Designing a small helical binder against an archaeal adenosylmethionine decarboxylase

This site poses a mixed chemical problem. Loops and short stretches of strand put prolines, a methionine and valines beside charged side chains and exposed backbone, so a binder has to cover greasy patches without stranding polar groups. All structures and effects on binding here are computed, so any of them may be mistaken.

The target: MKSMRPMSSASDGKGLIPRGFHVHLDCVGYMPPATDDHSWILELMREAVRNSHAREVHAHVVPFDGSVSPPGFAAVVLIDESHVTAHCYSDRGLLAIDAFTCGMTEPEAIIDHLLQSITKEIPTLQVVNRNRTARFLHDNGIESP

The starting binder, with two helices and an N-terminal loop: SSLIPGFKDPDLERRYLDNFQEHAAVRRRLAAGGLSPEEEAAAIARRLELEAENAEVLRRMNQ

The two are predicted to dock like this:
């Protein structure tokens, strides 16, 4: 087993290499026509994963009726590269969705498919924030002086 | 303070929230059942009207 050796002391941090990417969207205007939308969103998330190179490991959604948590839901699809999630605040029409992948799958392949599927049925949906974050940044090796 | 991301005009924000609250209530009425055919048709029409109004509010938010 070989230890990692530092490559060069000239690195200024711009040589950091990610081991994955996380894309997240904040949406408003989430106006579903039915009250069982939590199950529908989970199925769209599962479909988006099936339409990618990622492999589903587990899927679950928890609806909230407002008695303890605000009305809405939290959903997850675990993949062997990390996850896809959704969170909804139903009383304000807020939907947050994200995909985090650490393998060959680009998170955009999942999140953009999911967004398109939701918007097809809920055309009032609008993205108000979109970010892409590099995760697990590491050096490719820095040689000690 | 802003309650919904992206709104700069508090009057538009209030319209969005008011319309959304009524839309949610209409959805619950439709799901609960017990409406006559006339009441159901009116509720569906109102739901669609609120969706159209908030589409316009959101369009204006982006201007």
């Amino acid at each position: 087993m070989k230890s990692m050796r530092p490559m060069s002391s000239a690195s200024d941090g711009k040589g950091l290499i990610p081991r994955g990417f996380h894309v997240h969207l904040d949406c408003v205007g989430y106006m579903p026509p039915a009250t069982d939308d939590h199950s529908w969103i989970l199925e769209l998330m599962r479909e988006a994963v099936r339409n990618s190179h990622a492999r589903e490991v587990h899927a679950h959604v928890v609806p909230f009726d407002g008695s303890v948590s605000p009305p809405g839901f939290a959903a997850v699809v675990l993949i062997d590269e990390s996850h896809v999630t959704a969170h909804c605040y139903s009383d304000r029409g807020l939907l947050a969705i994200d995909a985090f992948t650490c393998g060959m799958t680009e998170p955009e392949a999942i999140i953009d498919h999911l967004l398109q599927s939701i918007t097809k049925e809920i055309p009032t949906l609008q993205v108000v924030n979109r970010n892409r974050t590099a995760r697990f940044l590491h050096d490719n090796g820095i040689e000690s002086p | 303070s802003s309650l919904i991301p992206g709104f700069k005009d508090p009057d538009l924000e209030r319209r969005y929230l008011d319309n959304f609250q009524e839309h949610a209530a209409v959805r619950r009425r439709l799901a609960a059942g017990g409406l006559s055919p006339e009441e159901e048709a009116a509720a569906i029409a109102r739901r669609l009207e609120l969706e159209a109004e908030n589409a316009e509010v959101l369009r204006r938010m982006n201007q």

Mutations are always in the binder. Each mutant is compared with the parent sequence, meaning the best design up to that point.

1. R27S changes a helix 1 arginine that lies along target P32, P33 and A34, hydrogen bonds to that loop's backbone and pairs with target D37. This is expected to hurt badly. No reliable pose emerges, probably because serine is too short to span the loop.

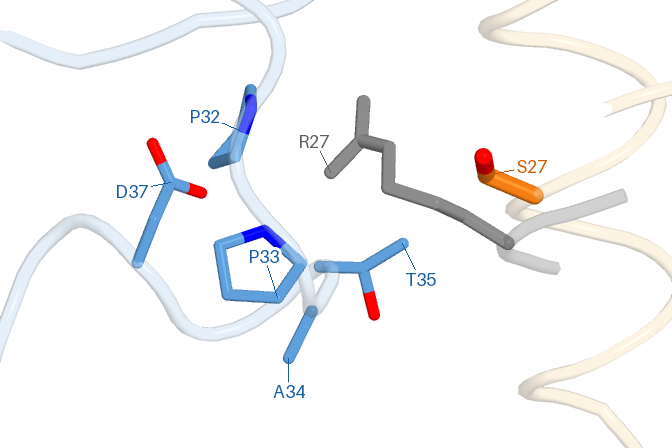
R27S beside target P32 to T35 and D37, with the old side chain gray, the new one orange and target residues blue. The close-ups each come from a single predicted structure, whose polar contacts are dashed; the description keeps to bonds found in a majority of the models.

2. L17S replaces a helix 1 leucine that only grazes target R92. It too is expected to hurt a great deal. Serine makes no lasting contact, and binder I4 and Y16 stop packing against R92, suggesting that leucine supports its neighbors.

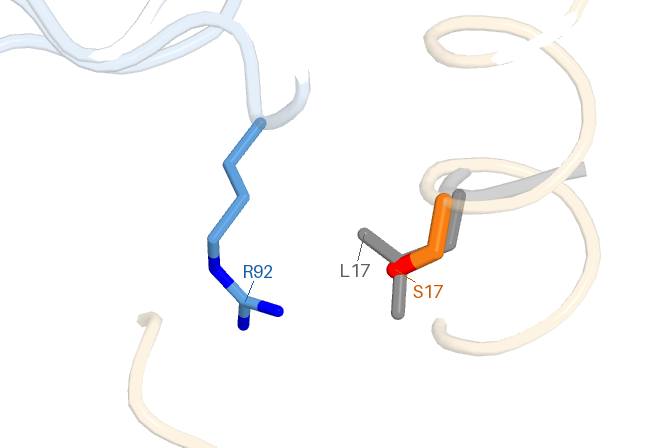
L17S near target R92.

3. E51M, in helix 2, alters a glutamate that brushes target M31 and T124. Little change is expected, and the parent sequence stays. Methionine settles against M31, but lost contacts with target T35 and Q126 may cancel the gain.

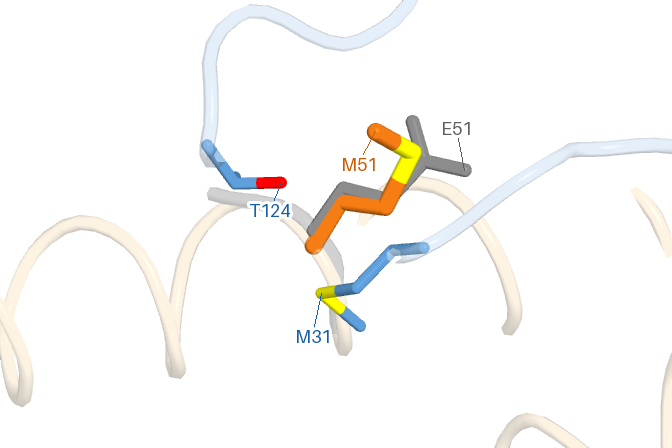
E51M with target M31 and T124.

4. R27K+L58K changes the arginine on the target's proline loop and a helix 2 leucine resting on target T124 and Q126. The pair is expected to hurt severely. K27 keeps the backbone bonds and salt bridge, and K58 bonds to target P123 and L125, but the binder shifts. Preserving the charge at 27 does not rescue this combination.

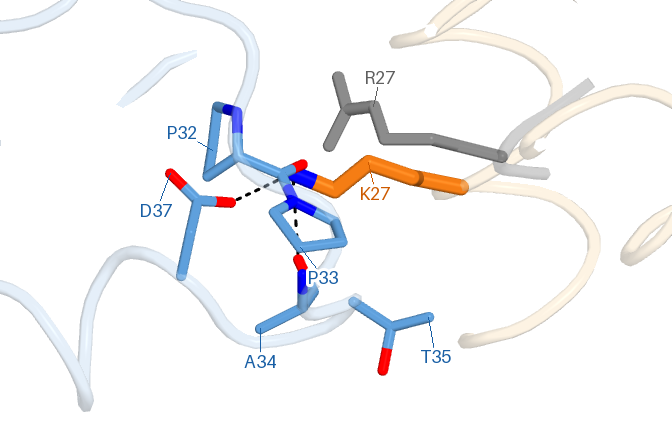
R27K with target P32 to T35 and D37.

5. I4K+L17V+L50E+N62M alters I4, which sits on target V28, R92 and L94; L17 and L50, which skim target R92 and M31 respectively; and N62, which hydrogen bonds to target Q126. Together they are expected to hurt greatly. The model finds no dependable pose. Charging two hydrophobic positions is a plausible cause, though not an isolated one.

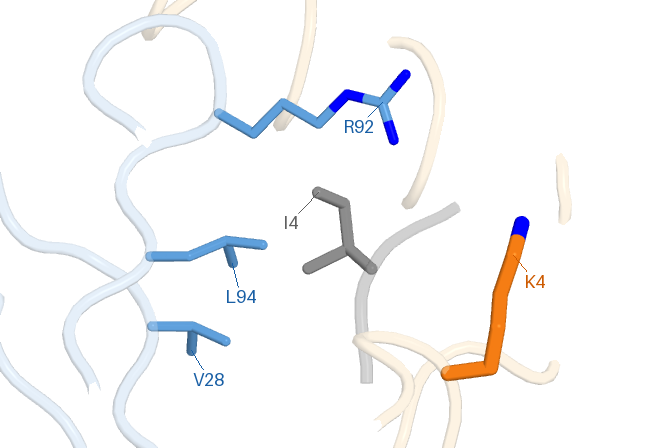
I4K overlaid on the parent pose, with target V28, R92 and L94.

6. I4L swaps the loop isoleucine on target V28, R92 and L94 for its isomer. Predicted binding is about level, so I4 stays. Leucine touches only L94, implying that the other two contacts are dispensable here.

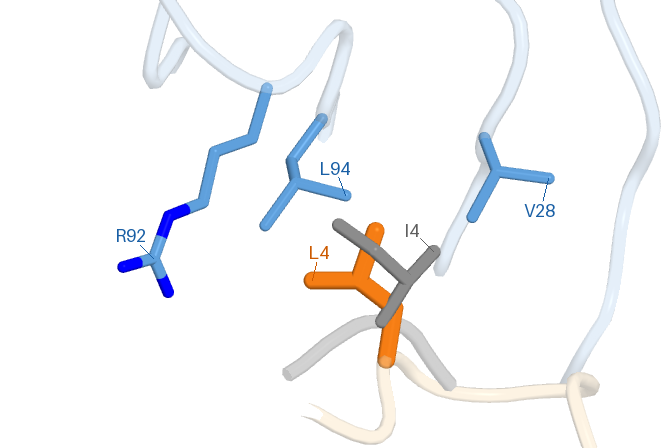
I4L with target V28, R92 and L94.

7. P5V+Y16Q+F20H+R27H changes P5, on target V128; Y16, bonded to the backbone of target G29, R92 and G93; F20, spread over target Y30, M31 and S90 to G93; and R27, on the proline loop. Expect this to hurt considerably. H20 and H27 still touch the target, but V5, Q16 and I4 let go. The combined loss of anchors probably explains it.

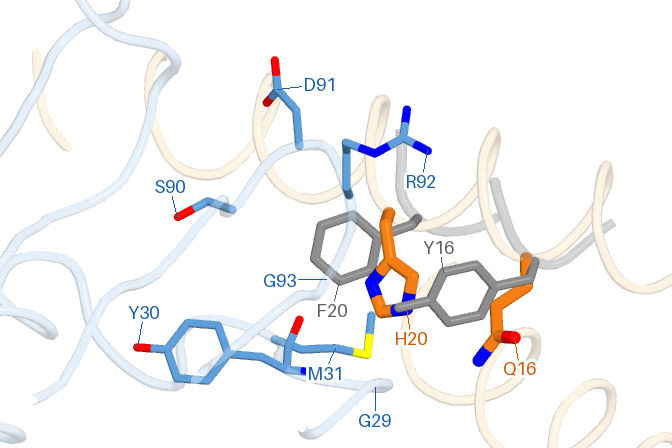
F20H and Y16Q with target G29 to M31 and S90 to G93.

8. Q21A+N54Q+A55M+N62E changes Q21, which has no stable contact, and three helix 2 residues: N54 on target M31, A55 just reaching target T124, and N62 bonded to target Q126. The set is expected to help and becomes the parent sequence. M55 now covers target P123 and T124, Q54 stays on M31, and E62 rests against Q126. Methionine's added reach is an appealing explanation, but the four share the credit.

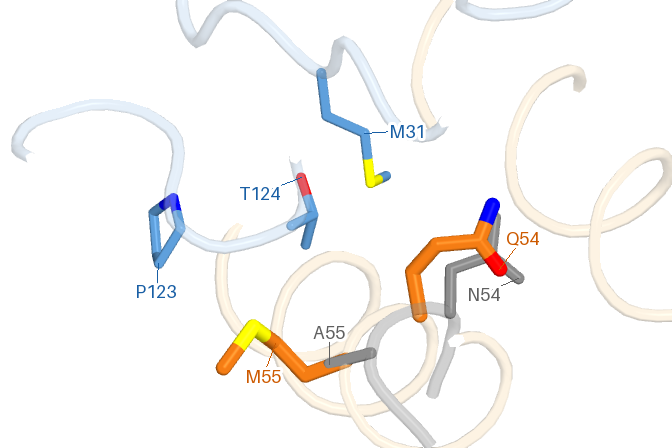
A55M and N54Q with target M31, P123 and T124.

9. L17A+R27L trims the leucine at the edge of target R92 and replaces the arginine now lying along target P32 to T35. This is expected to hurt sharply, and no trustworthy pose remains. Serine at either position was already costly, so both mutations may contribute.

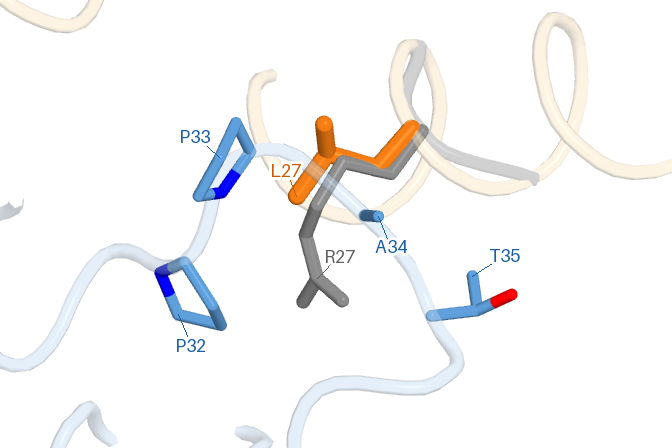
R27L overlaid on the parent pose, with target P32 to T35.

10. Y16K+R27S+L58I+E62R changes the tyrosine bonded to target G29, R92 and G93, the arginine on the proline loop, L58 on target T124 and Q126, and E62 on Q126. The group is expected to hurt heavily. Its placement is uncertain, and R27S could account for that, judging from mutant 1.

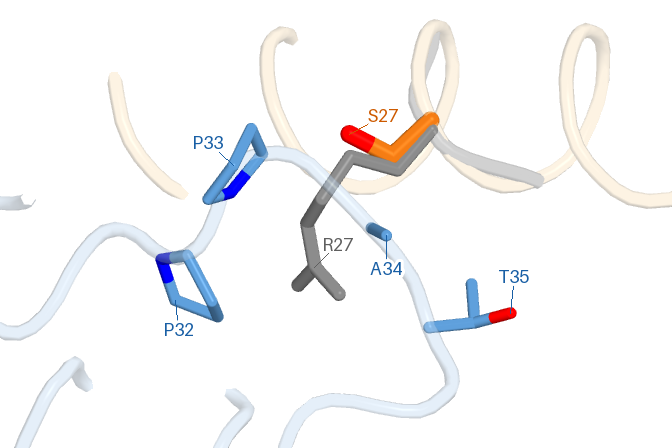
R27S overlaid on the parent pose, with target P32 to T35.

11. H23L replaces a helix 1 histidine that leans on target M31. The mutation is expected to hurt a lot. Leucine still touches M31, while binder I4 loses target V28 and R92 and Y16 repacks. The ring may help seat the helix, but the contacts give no clear reason.

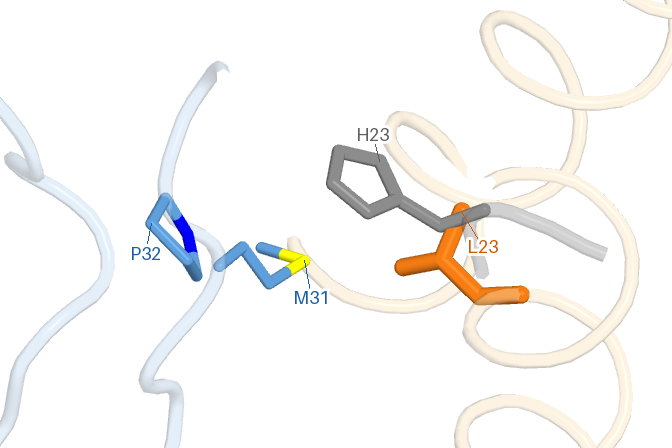
H23L with target M31 and P32.

12. N19D puts a charge on a helix 1 position in faint contact with target M31. Small as it is, it is expected to hurt greatly. Aspartate has no regular partner and binder I4 leaves target R92, too little to explain the drop.

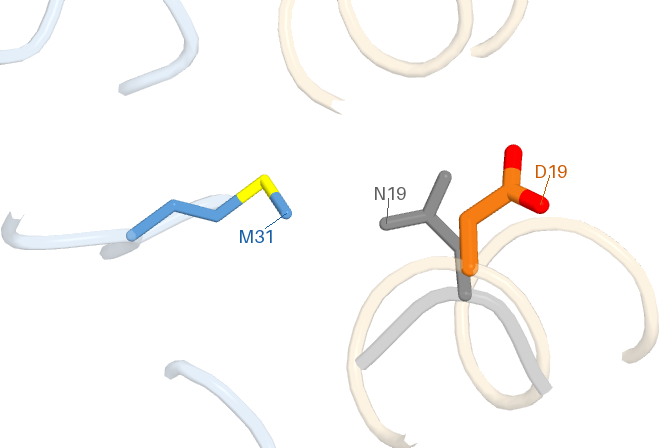
N19D near target M31.

13. R27D+R47L+M55E+E62R changes R27 on the proline loop, R47 on target P33, M55 on target P123 and T124, and E62 on target Q126. These are expected to hurt badly. The binder shifts, D27 only skims target M31, and L47 and E55 disengage. R62 hydrogen bonds to Q126, apparently poor compensation for the lost packing.

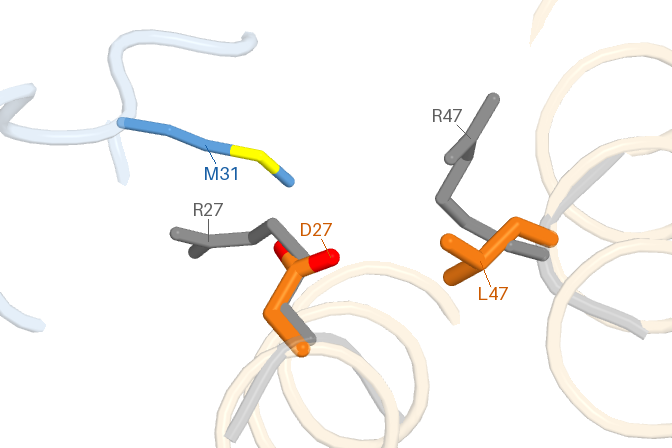
R27D and R47L near target M31, with the old binder overlaid on the new pose.

14. Y16E removes the ring that packs against target G29 and R92, along with its backbone bonds to those residues and G93. This is expected to help, and it is carried forward. Glutamate makes no persistent contact, but binder A21 gains a backbone hydrogen bond with target D91, A24 meets D91, and Q54 reaches target T124. Removing bulk may let helix 1 settle differently.

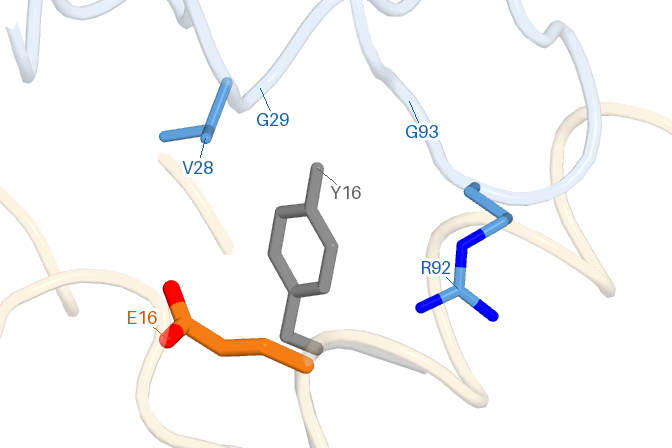
Y16E with target V28, G29, R92 and G93.

15. L3Y+R27Q changes a loop leucine on target V28 and the arginine on target P32 to A34. The pair is expected to hurt, though less drastically than earlier losses. Y3 moves to target V128, and Q27 bonds to the P32 backbone, but both Q27 and binder R47 are off target P33. A hydrogen bond seems not to replace that coverage.

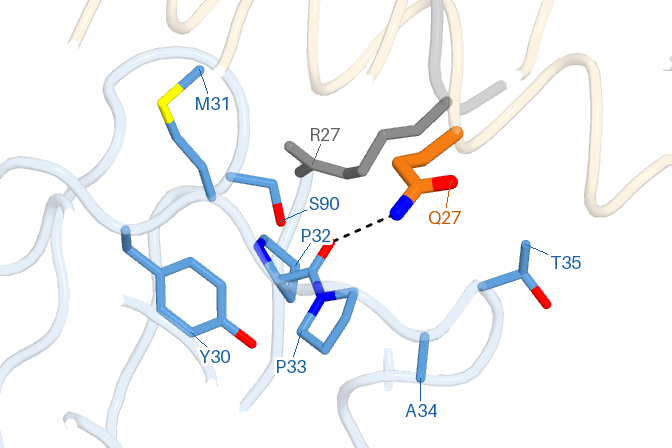
R27Q with target Y30 to T35 and S90.

16. L3Y+I4L+R28K+Q54E alters L3 on target V28, I4 now brushing target Q126 and V128, R28 paired with target D91, and Q54 on target M31 and T124. It is expected to hurt severely. The binder docks differently, with the first three positions disengaged and E54 paired with target R92. That new salt bridge may favor a poorer arrangement.

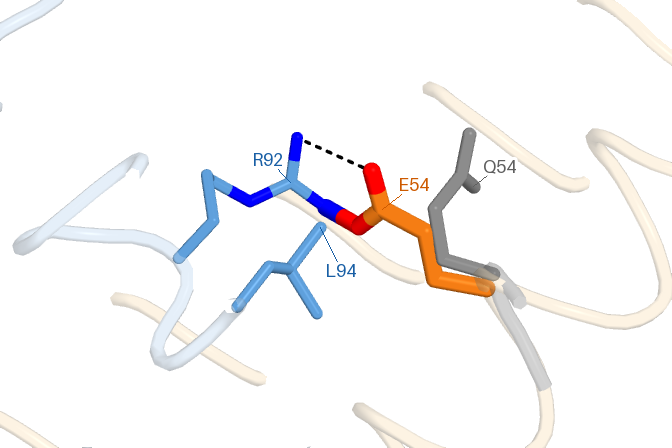
Q54E with target R92 and L94, the old binder overlaid on the new pose.

17. E16Y+F20A restores tyrosine in place of the unengaged glutamate and shrinks the phenylalanine lying on target G29, M31, R92 and G93. This is expected to help, giving a new parent sequence. Y16 regains its backbone bonds and packs on target V28 and R92, while binder A20 and L17 also meet R92. The result differs from mutant 8 only by F20A, which suggests that two rings a helical turn apart crowded this surface.

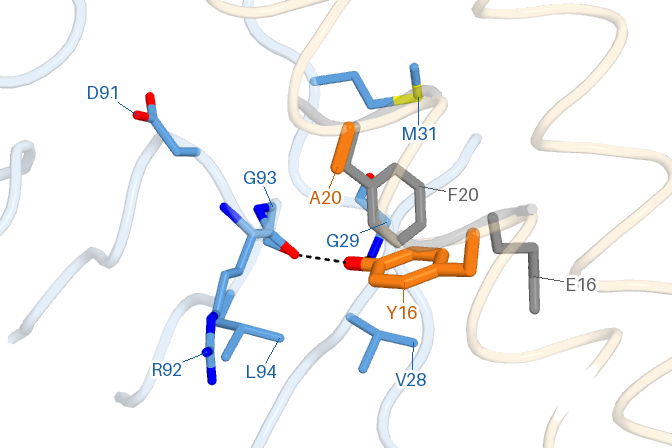
F20A and E16Y with target V28, G29, M31 and D91 to L94.

18. P5S+A21L+A24L+R27S changes P5, marginally touching target V128; A21 and A24, both against target D91; and R27, on the proline loop. Expect it to hurt greatly. In a different pose, both leucines meet target R92 and S27 lands on target T124. Added bulk near D91 and the missing arginine could each be responsible.

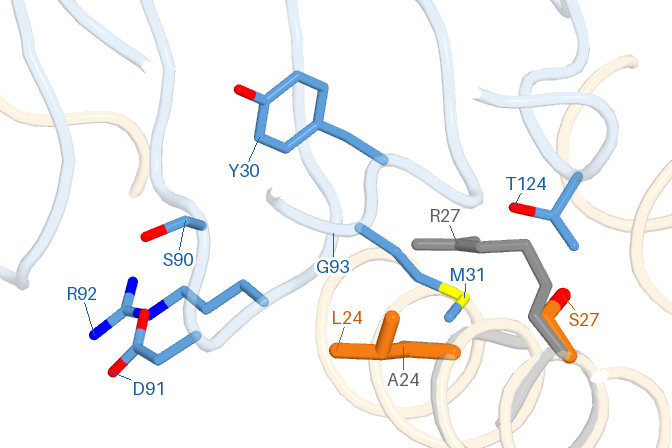
R27S and A24L with target Y30, M31, S90 to G93 and T124, the old binder overlaid on the new pose.

The best design is mutant 17, carrying F20A+Q21A+N54Q+A55M+N62E. Its interface is modelled with confidence, and it is predicted to bind far better than the start.

Its sequence: SSLIPGFKDPDLERRYLDNAAEHAAVRRRLAAGGLSPEEEAAAIARRLELEAEQMEVLRRMEQ

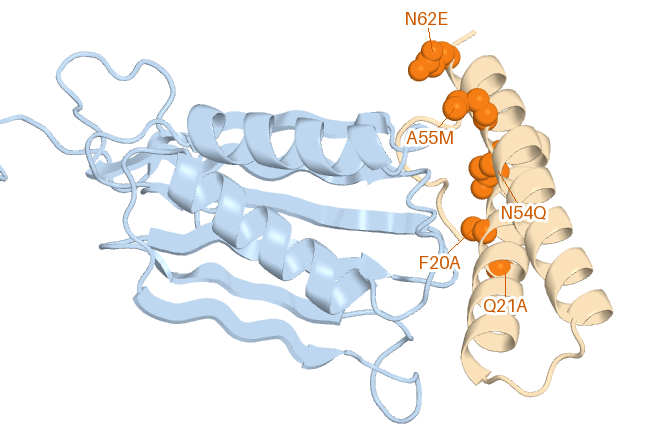
The final complex, with the target pale blue, the binder pale orange and side chains that differ from the start as orange spheres.

For this target, the predictions favor a long arginine at binder position 27 lying along target P32 to A34, with R47 also on P33. Every mutant that replaces R27 fares worse, although only serine is tested alone. Around target G29 and D91 to G93, they favor tyrosine at 16 for backbone hydrogen bonds, alanine at 20 to leave room, and leucine at 17. The preferred design also holds small A21 and A24 against target D91, with R28 supplying a salt bridge.

On the rest of the site, the predictions favor H23 and Q54 on target M31, and hydrophobic side chains at 55, 58 and 61 along target P123, T124, Q126 and V128, though the helix 2 choices are not tested singly. Position 4 accepts isoleucine or leucine against target L94. They argue against aromatic rings at both 16 and 20, serine at 17 or 27, aspartate at 19 and leucine at 23.